# Side-chain substitutions in a minibinder against a clostridial acyl carrier-related protein

This site asks a binder to cover a hydrophobic patch while accommodating charges of both signs around it. The target, a peptide maturation system acyl carrier-related protein from Clostridium, presents Pro45, Leu48, Ile49, Leu52, Phe53, Ile68 and Phe73, bordered by basic Arg46 and Lys62 and acidic Glu56 and Asp65. A 63-residue minibinder meets this surface with two helices. All structures and binding effects described here are computed predictions, not experimental observations.

Target sequence: MITDLTLKDEKLKKIFCDRFKIESKFWNEDNAKAHLLSSTIGLAPRDLIYLLFDVEKEFDIKIEDKYIVSGEFCSFNNIKNIILEQLNTEEN

Starting binder sequence: SMEERTRRIKELLKAALGVIIAELLEKSPKTKEGKEKLKEEVKKLYEESEKDVEDILKDLEKQ

Here is the predicted structure of the unmutated complex.
């Protein structure tokens, strides 16, 4: 629950740190809501592709096409929510 | 599969480019020069996208 959410949060932060060298302290409330392509974060479109596969590998999930097509794969918070939804779907 | 991986890469890149292009449309001047510059910028984005697909696929092959 709270501990489980914290573990997933820290795991996602580790991915951003390992791939993009963005430190864990960067992800305050405002930055976690910001679009990854915005100047606040500054990732490029190609960075999102590497991020997608890193997330799938580290969380052992497959992110459904609906999240890709909708553009929801777009911020730290949105991605964390997608991860939670995919994990719940795979449990069922 | 490699074919499904390529399709997913293209879909995510397409969604990301849509966001960038929408922002460019909002910021672009409505003048003749602004519209011509917008067309050039969009063209460059698509050309970079083609290279990104190829580069990413090569990187993933090494993994």
């Amino acid at each position: 629950m709270i501990t489980d959410l914290t573990l997933k949060d820290e795991k996602l932060k580790k991915i951003f740190c390992d791939r993009f060298k963005i430190e864990s302290k960067f992800w305050n409330e405002d930055n976690a809501k910001a679009h990854l392509l915005s100047s606040t974060i500054g990732l490029a479109p190609r960075d999102l592709i590497y991020l997608l596969f890193d997330v799938e590998k580290e969380f052992d999930i497959k992110i459904e096409d609906k999240y890709i097509v909708s553009g929801e794969f777009c911020s730290f918070n949105n991605i964390k929510n997608i991860i939670l939804e995919q994990l719940n779907t795979e449990e069922n | 599969s490699m074919e499904e991986r390529t399709r997913r890469i293209k879909e995510l890149l397409k969604a990301a480019l849509g966001v960038i292009i929408a922002e460019l449309l909002e910021k672009s001047p409505k003048t003749k020069e602004g519209k011509e510059k917008l067309k050039e910028e969009v063209k460059k984005l698509y050309e970079e996208s083609e290279k990104d697909v190829e580069d990413i696929l090569k990187d993933l092959e090494k993994q």

Substitutions always refer to the binder. Each design is made from, and compared with, the best one so far, called the current lead.

## The Arg46 and Tyr50 edge and the adjoining patch

The first design carries Asp52Asn, in helix 2, where the aspartate packs against target Arg46 and forms a salt bridge with it. The substitution is predicted to weaken binding. Asn52 still packs and hydrogen-bonds there, but a neutral amide probably holds the arginine less well than a carboxylate. Binder Glu4 also loses its salt bridge to target Lys62.

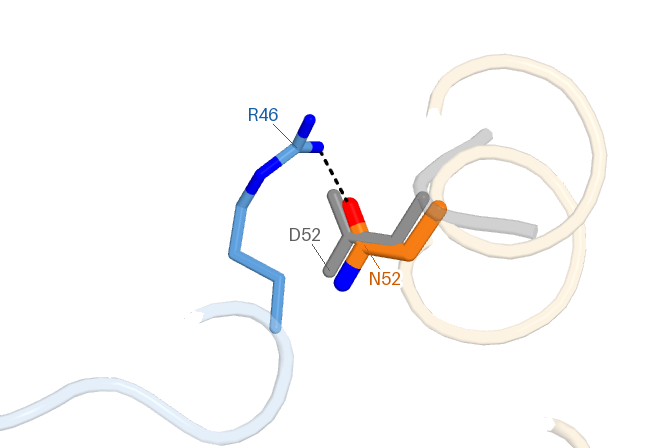
Asp52Asn beside target Arg46, with the old side chain gray, the new one orange and target residues blue, as in the other close-ups. In every panel, a dashed line is a polar contact in that particular model; a bond that most other predictions lack is treated as absent in the text.

Leu12His + Asp52Thr alters the same aspartate along with a helix 1 leucine seated among target Leu48, Ile49, Leu52, Ile68 and Phe73. The modelled interface deteriorates sharply. His12 keeps those neighbours but brings a polar ring into a hydrophobic pocket, while Thr52 packs on Arg46 without a salt bridge. Either could account for the loss.

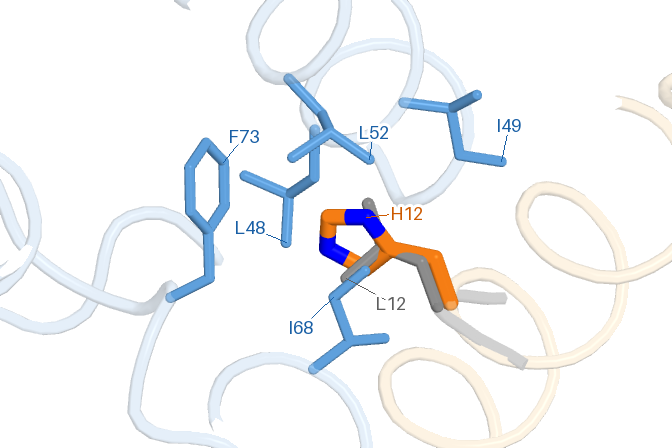
Leu12His among target Leu48, Ile49, Leu52, Ile68 and Phe73.

Asp59Phe replaces a helix 2 residue that packs on target Tyr50 and hydrogen-bonds to it. It is predicted to be damaging. Phe59 finds no steady partner, so a polar contact appears to be surrendered without any aromatic packing in return.

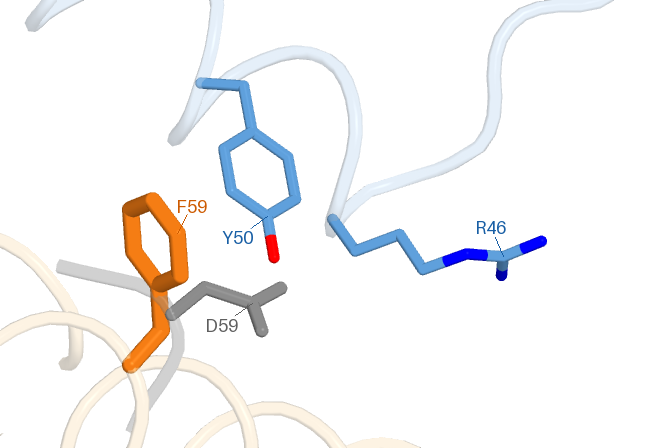
Asp59Phe near target Arg46 and Tyr50.

One turn away, Ile56Asp changes a side chain resting on target Arg46, Ile49 and Tyr50. This is predicted to weaken binding greatly, and the binder can no longer be placed with confidence. A plausible cause is the cost of stripping water from a carboxylate next to Ile49.

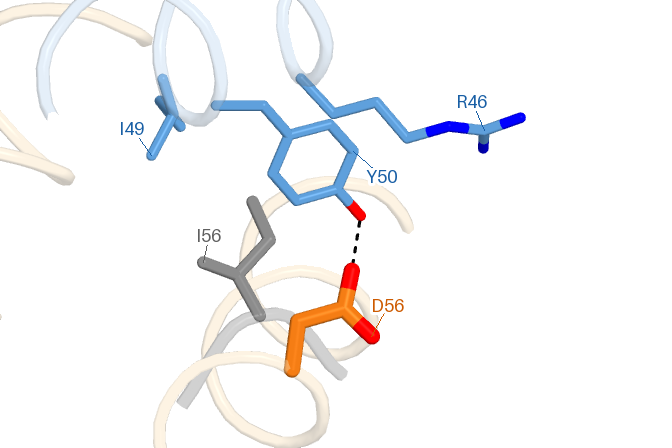
Ile56Asp with target Arg46, Ile49 and Tyr50.

Asp55Glu lengthens a helix 2 residue that only grazes target Arg46 and Tyr50. It is predicted to be tolerated, without clear benefit. Glu55 reaches Arg46 to form a salt bridge, though an exposed ion pair may be worth little, and the link from binder Glu4 to target Lys62 disappears. The starting design remains the current lead.

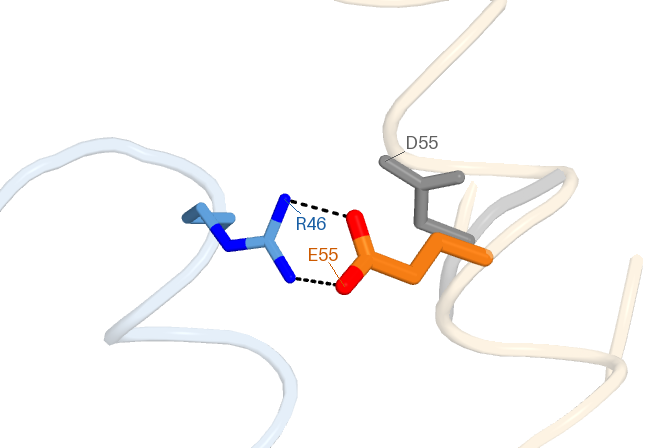
Asp55Glu beside target Arg46.

## Helix 1 and the surface beneath it

Glu11Lys reverses a charge at a position in faint contact with target Ile68 and Val69. The modelled interface is essentially unchanged, and the substitution is not kept. Lys11 pairs with target Asp65, but binder Arg7 already serves that carboxylate, which may limit the gain.

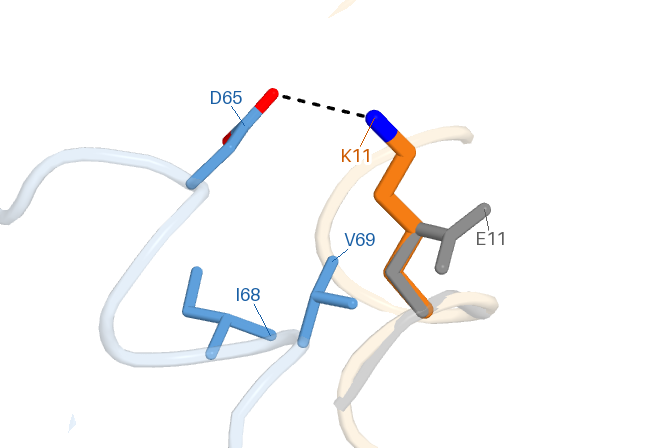
Glu11Lys near target Asp65, Ile68 and Val69.

Leu17Pro affects a residue that just brushes target Pro45. It is predicted to be severely damaging, and no reliable binding arrangement emerges. Proline lacks the backbone amide hydrogen that a helix needs, so distortion of helix 1 is a likelier cause than the loss of so light a contact.

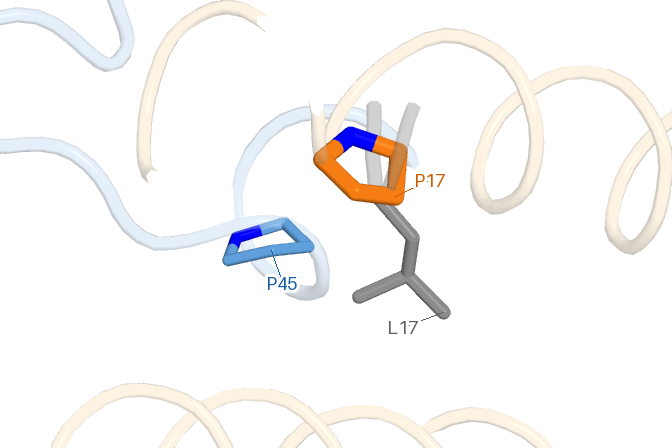
Leu17Pro near target Pro45.

Leu17Trp + Asp55Glu enlarges both of these peripheral residues, which lie near target Pro45 and Arg46 respectively. The pair is predicted to weaken binding. Glu55 again bridges to Arg46, whereas Trp17 makes no lasting target contact and binder Ile20 comes off Pro45. Since Asp55Glu alone is neutral, the tryptophan is the likely cause, perhaps by disturbing the local packing.

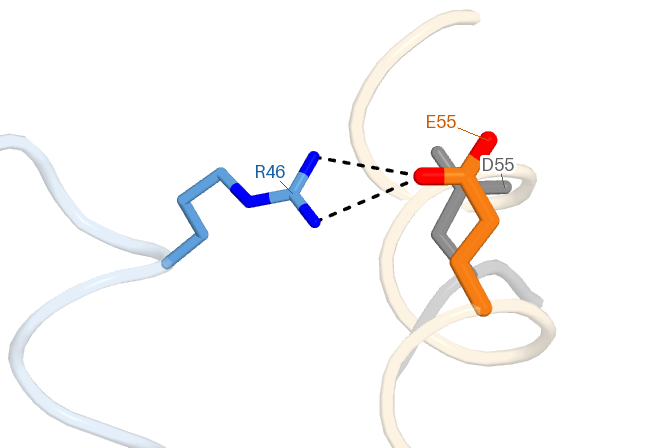
Asp55Glu beside target Arg46, in the design that also carries Leu17Trp.

With Leu12Phe, an aromatic ring replaces the leucine in the pocket of target Leu48, Ile49, Leu52, Ile68 and Phe73. The modelled interface deteriorates. Phe12 touches the same residues, so the contacts alone do not explain this. The pocket may suit a branched aliphatic shape better than a flat, rigid ring.

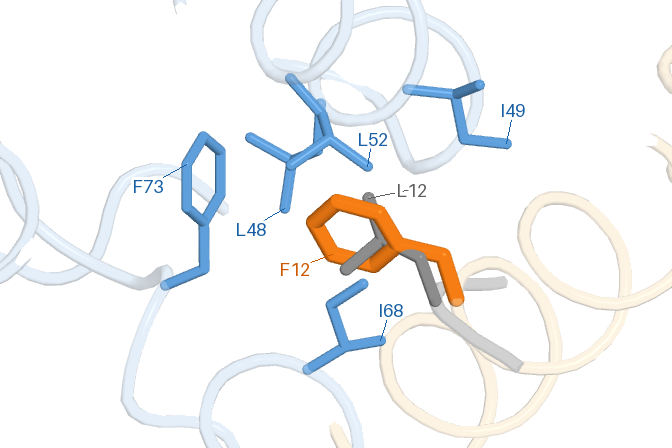
Leu12Phe among target Leu48, Ile49, Leu52, Ile68 and Phe73.

Arg8Ala shortens a residue that forms a salt bridge with target Glu56, packs on Lys62 and hydrogen-bonds to the Ile63 backbone. It is predicted to weaken binding markedly. Ala8 lies against target Asp65 and Ile68, while binder Arg5 leaves target Phe53 to engage Glu56, Ile63 and Asp65. The salt bridges of binder Glu4 and Arg7 are lost. Arg8 thus seems to hold this end of the helix in a position that its neighbour cannot reproduce.

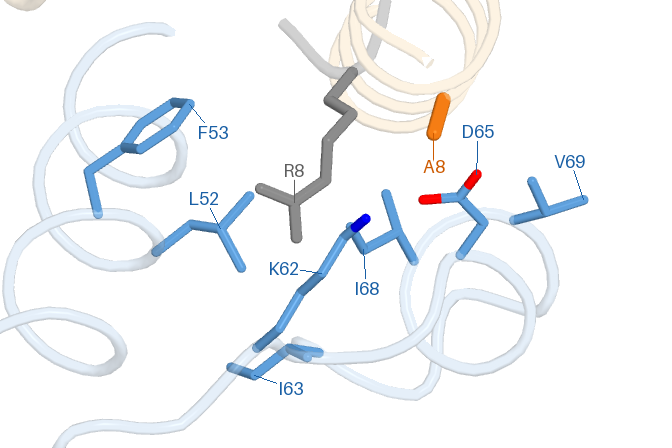
Arg8Ala with target Leu52, Phe53, Lys62, Ile63, Asp65, Ile68 and Val69.

In Ala16Trp, a large ring takes the place of a methyl group packed on target Pro45. The design is predicted to be strongly damaging. Trp16 reaches target Leu37, Pro45, Leu48 and Phe73, but binder Leu12 loses Leu48 and Phe73, and binder Val19 loses Leu37. The ring apparently wedges its neighbours away from the surface.

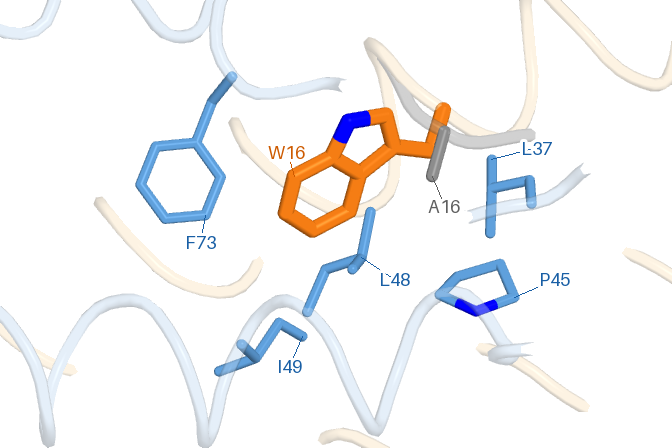
Ala16Trp with target Leu37, Pro45, Leu48, Ile49 and Phe73.

## The periphery and the hydrophobic centre

Glu48Gln removes a charge from a helix 2 position that has no steady target contact. It is predicted to strengthen binding, and this design becomes the current lead. Gln48 likewise makes no steady contact, so the interface offers no direct explanation. Reduced repulsion within this acid-rich helix is one possibility.

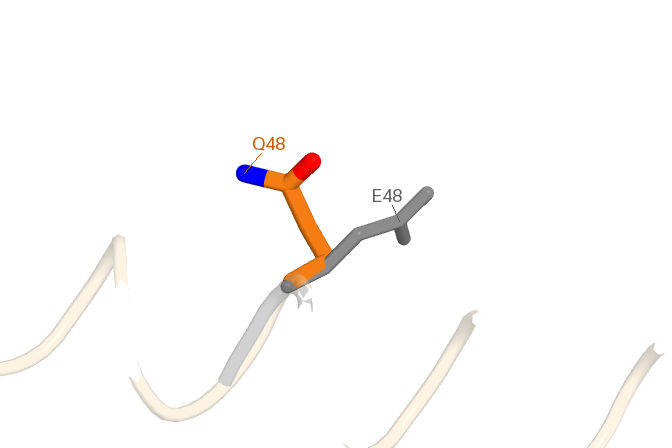
Glu48Gln, with no target residue close enough to be drawn.

Glu11Leu + Leu60Phe combines the position skimming target Ile68 and Val69 with a helix 2 leucine packed on target Phe53. The modelled interface improves, and both substitutions join Gln48 in the current lead. Leu11 now packs on target Asp65, Ile68 and Val69, and Phe60 stays on Phe53. Broader nonpolar coverage and an aromatic pairing are both plausible benefits, but neither substitution is tested alone.

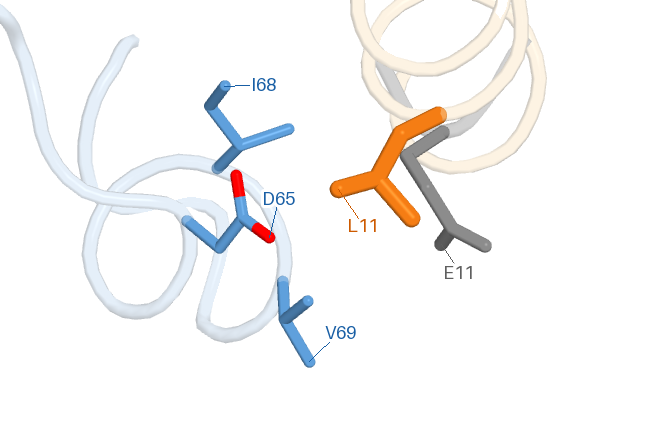
Glu11Leu against target Asp65, Ile68 and Val69.

Leu12Trp + Leu13Phe enlarges the pocket leucine and its neighbour, which rests on target Pro45 and Ile49. This is predicted to weaken binding substantially. Trp12 loses target Leu52 while keeping the other pocket contacts, and Phe13 additionally touches target Arg46. Crowding is a reasonable inference, consistent with Leu12Phe, although the share of each substitution is unknown.

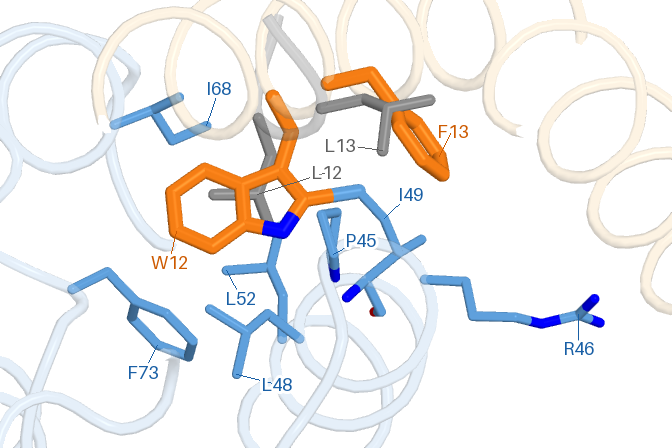
Leu12Trp + Leu13Phe with target Pro45, Arg46, Leu48, Ile49, Leu52, Ile68 and Phe73.

## Contacts around Arg46, Ile49 and Lys62

Asp55Gln + Ile56Ala changes an aspartate that, in the current lead, bridges to target Arg46, and the isoleucine lying on Arg46, Ile49 and Tyr50. The pair is predicted to be tolerated, with no gain, and is not adopted. Gln55 only grazes Tyr50, and Ala56 retains just Ile49. Binder Asp52 loses its salt bridge and Leu12 loses target Phe73. Binder Phe60, however, gains Ile49 and Tyr50, which may compensate.

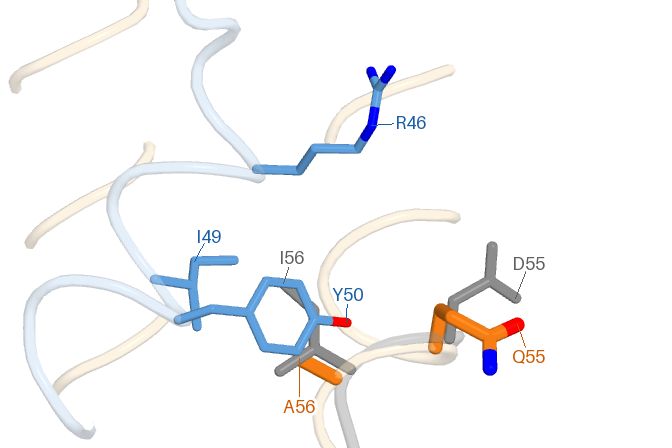
Asp55Gln + Ile56Ala with target Arg46, Ile49 and Tyr50.

Leu11His + Ile56Val trims the same isoleucine and replaces the leucine covering target Asp65, Ile68 and Val69. The modelled interface deteriorates. His11 makes only marginal contact with Ile68 and Val69, and Val56 keeps Ile49 and Tyr50 but not Arg46. Binder Arg8 gains a salt bridge to Asp65. The tolerance of Ala56 points toward lost packing at position 11, but that design has a different accompanying substitution, so the attribution is uncertain.

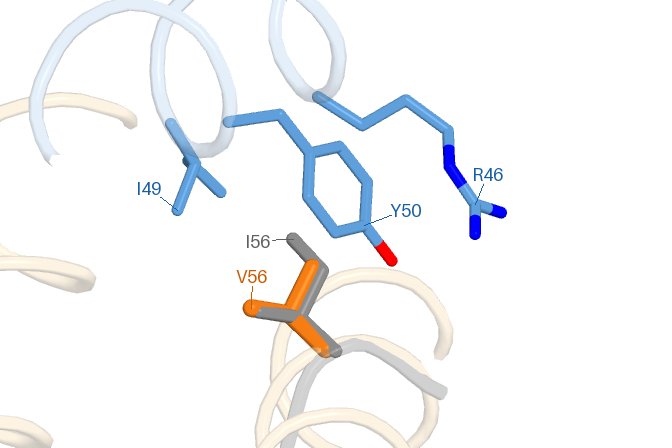
Ile56Val with target Arg46, Ile49 and Tyr50.

Asp52Val puts a nonpolar side chain in place of the aspartate paired with target Arg46. It is predicted to be damaging. Val52 packs on the arginine without a salt bridge, and binder Leu13 loses target Pro45. Together with the asparagine result, this suggests that the negative charge is useful here.

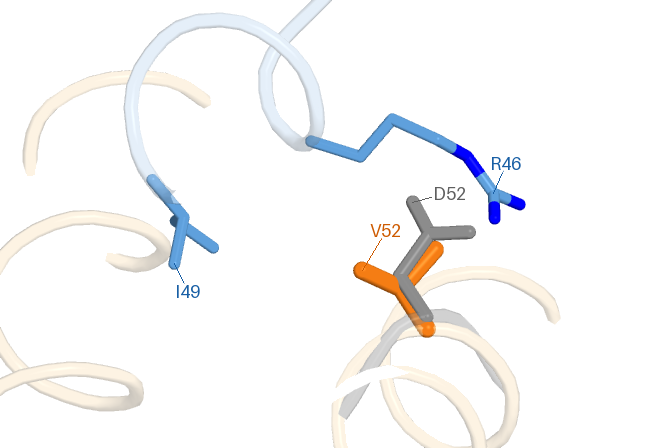
Asp52Val near target Arg46 and Ile49.

Leu13Met exchanges the branched side chain on target Pro45 and Ile49 for an unbranched one. The substitution is predicted to be advantageous and is carried into the current lead. Met13 has the same partners, so no new contact explains the gain. Its flexibility may allow a closer fit.

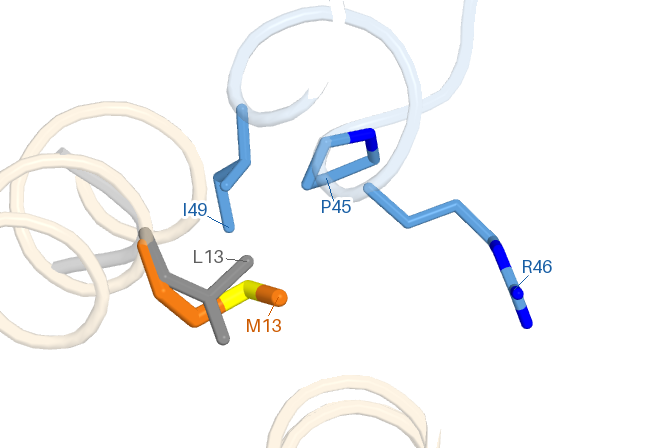
Leu13Met with target Pro45, Arg46 and Ile49.

Glu4Asp shortens a helix 1 residue that bridges to target Lys62 while lying near the like-charged Asp65. Predicted binding is about the same, and the current lead stands. Asp4 keeps the salt bridge and is no longer close to Asp65, suggesting that this repulsion costs little.

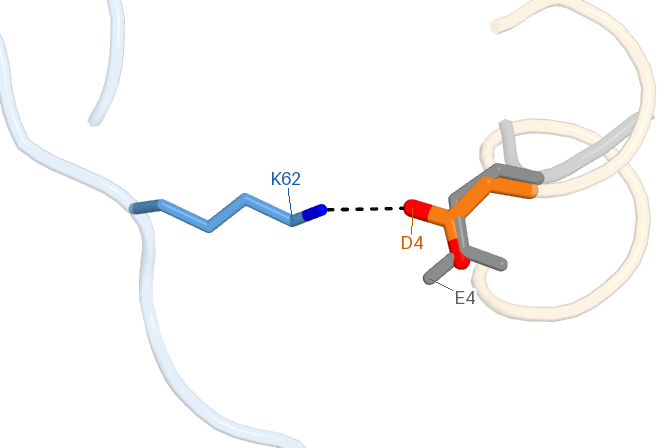
Glu4Asp beside target Lys62.

## The complex and the preferences of the site

The best design overall carries Glu11Leu + Leu13Met + Glu48Gln + Leu60Phe. It is predicted to bind much more strongly than the starting design, with a confidently modelled interface.

Final binder sequence: SMEERTRRIKLLMKAALGVIIAELLEKSPKTKEGKEKLKEEVKKLYEQSEKDVEDILKDFEKQ

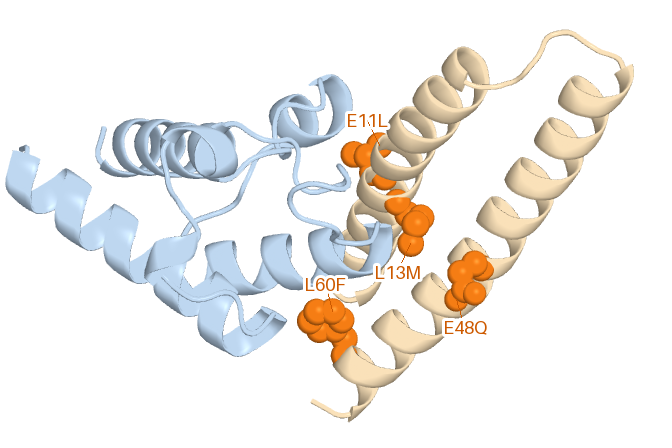
The final complex, with the target pale blue, the binder pale orange and the side chains that differ from the start as orange spheres.

The predictions favor a closely fitted nonpolar face on helix 1: leucine at binder position 12 in the pocket around target Leu48 and Phe73, methionine at 13 over Pro45 and Ile49, and a small residue at 16. Leucine at 11 and phenylalanine at 60 are favored as a pair, covering target Ile68, Val69 and Phe53. Position 56 suits a nonpolar side chain, though its size appears negotiable.

Around this centre, the predictions favor Arg8 for target Glu56 and the Ile63 backbone, Asp52 for target Arg46, and Asp59 for target Tyr50. Either acid serves at position 4, and glutamine is preferred to glutamate at 48, away from the interface. Added salt bridges from positions 11 and 55 bring no clear predicted gain. The changes to avoid are aromatic rings at 12, 16, 17 or 59, proline at 17, a carboxylate at 56, and removal of the charged side chains at 8 and 52.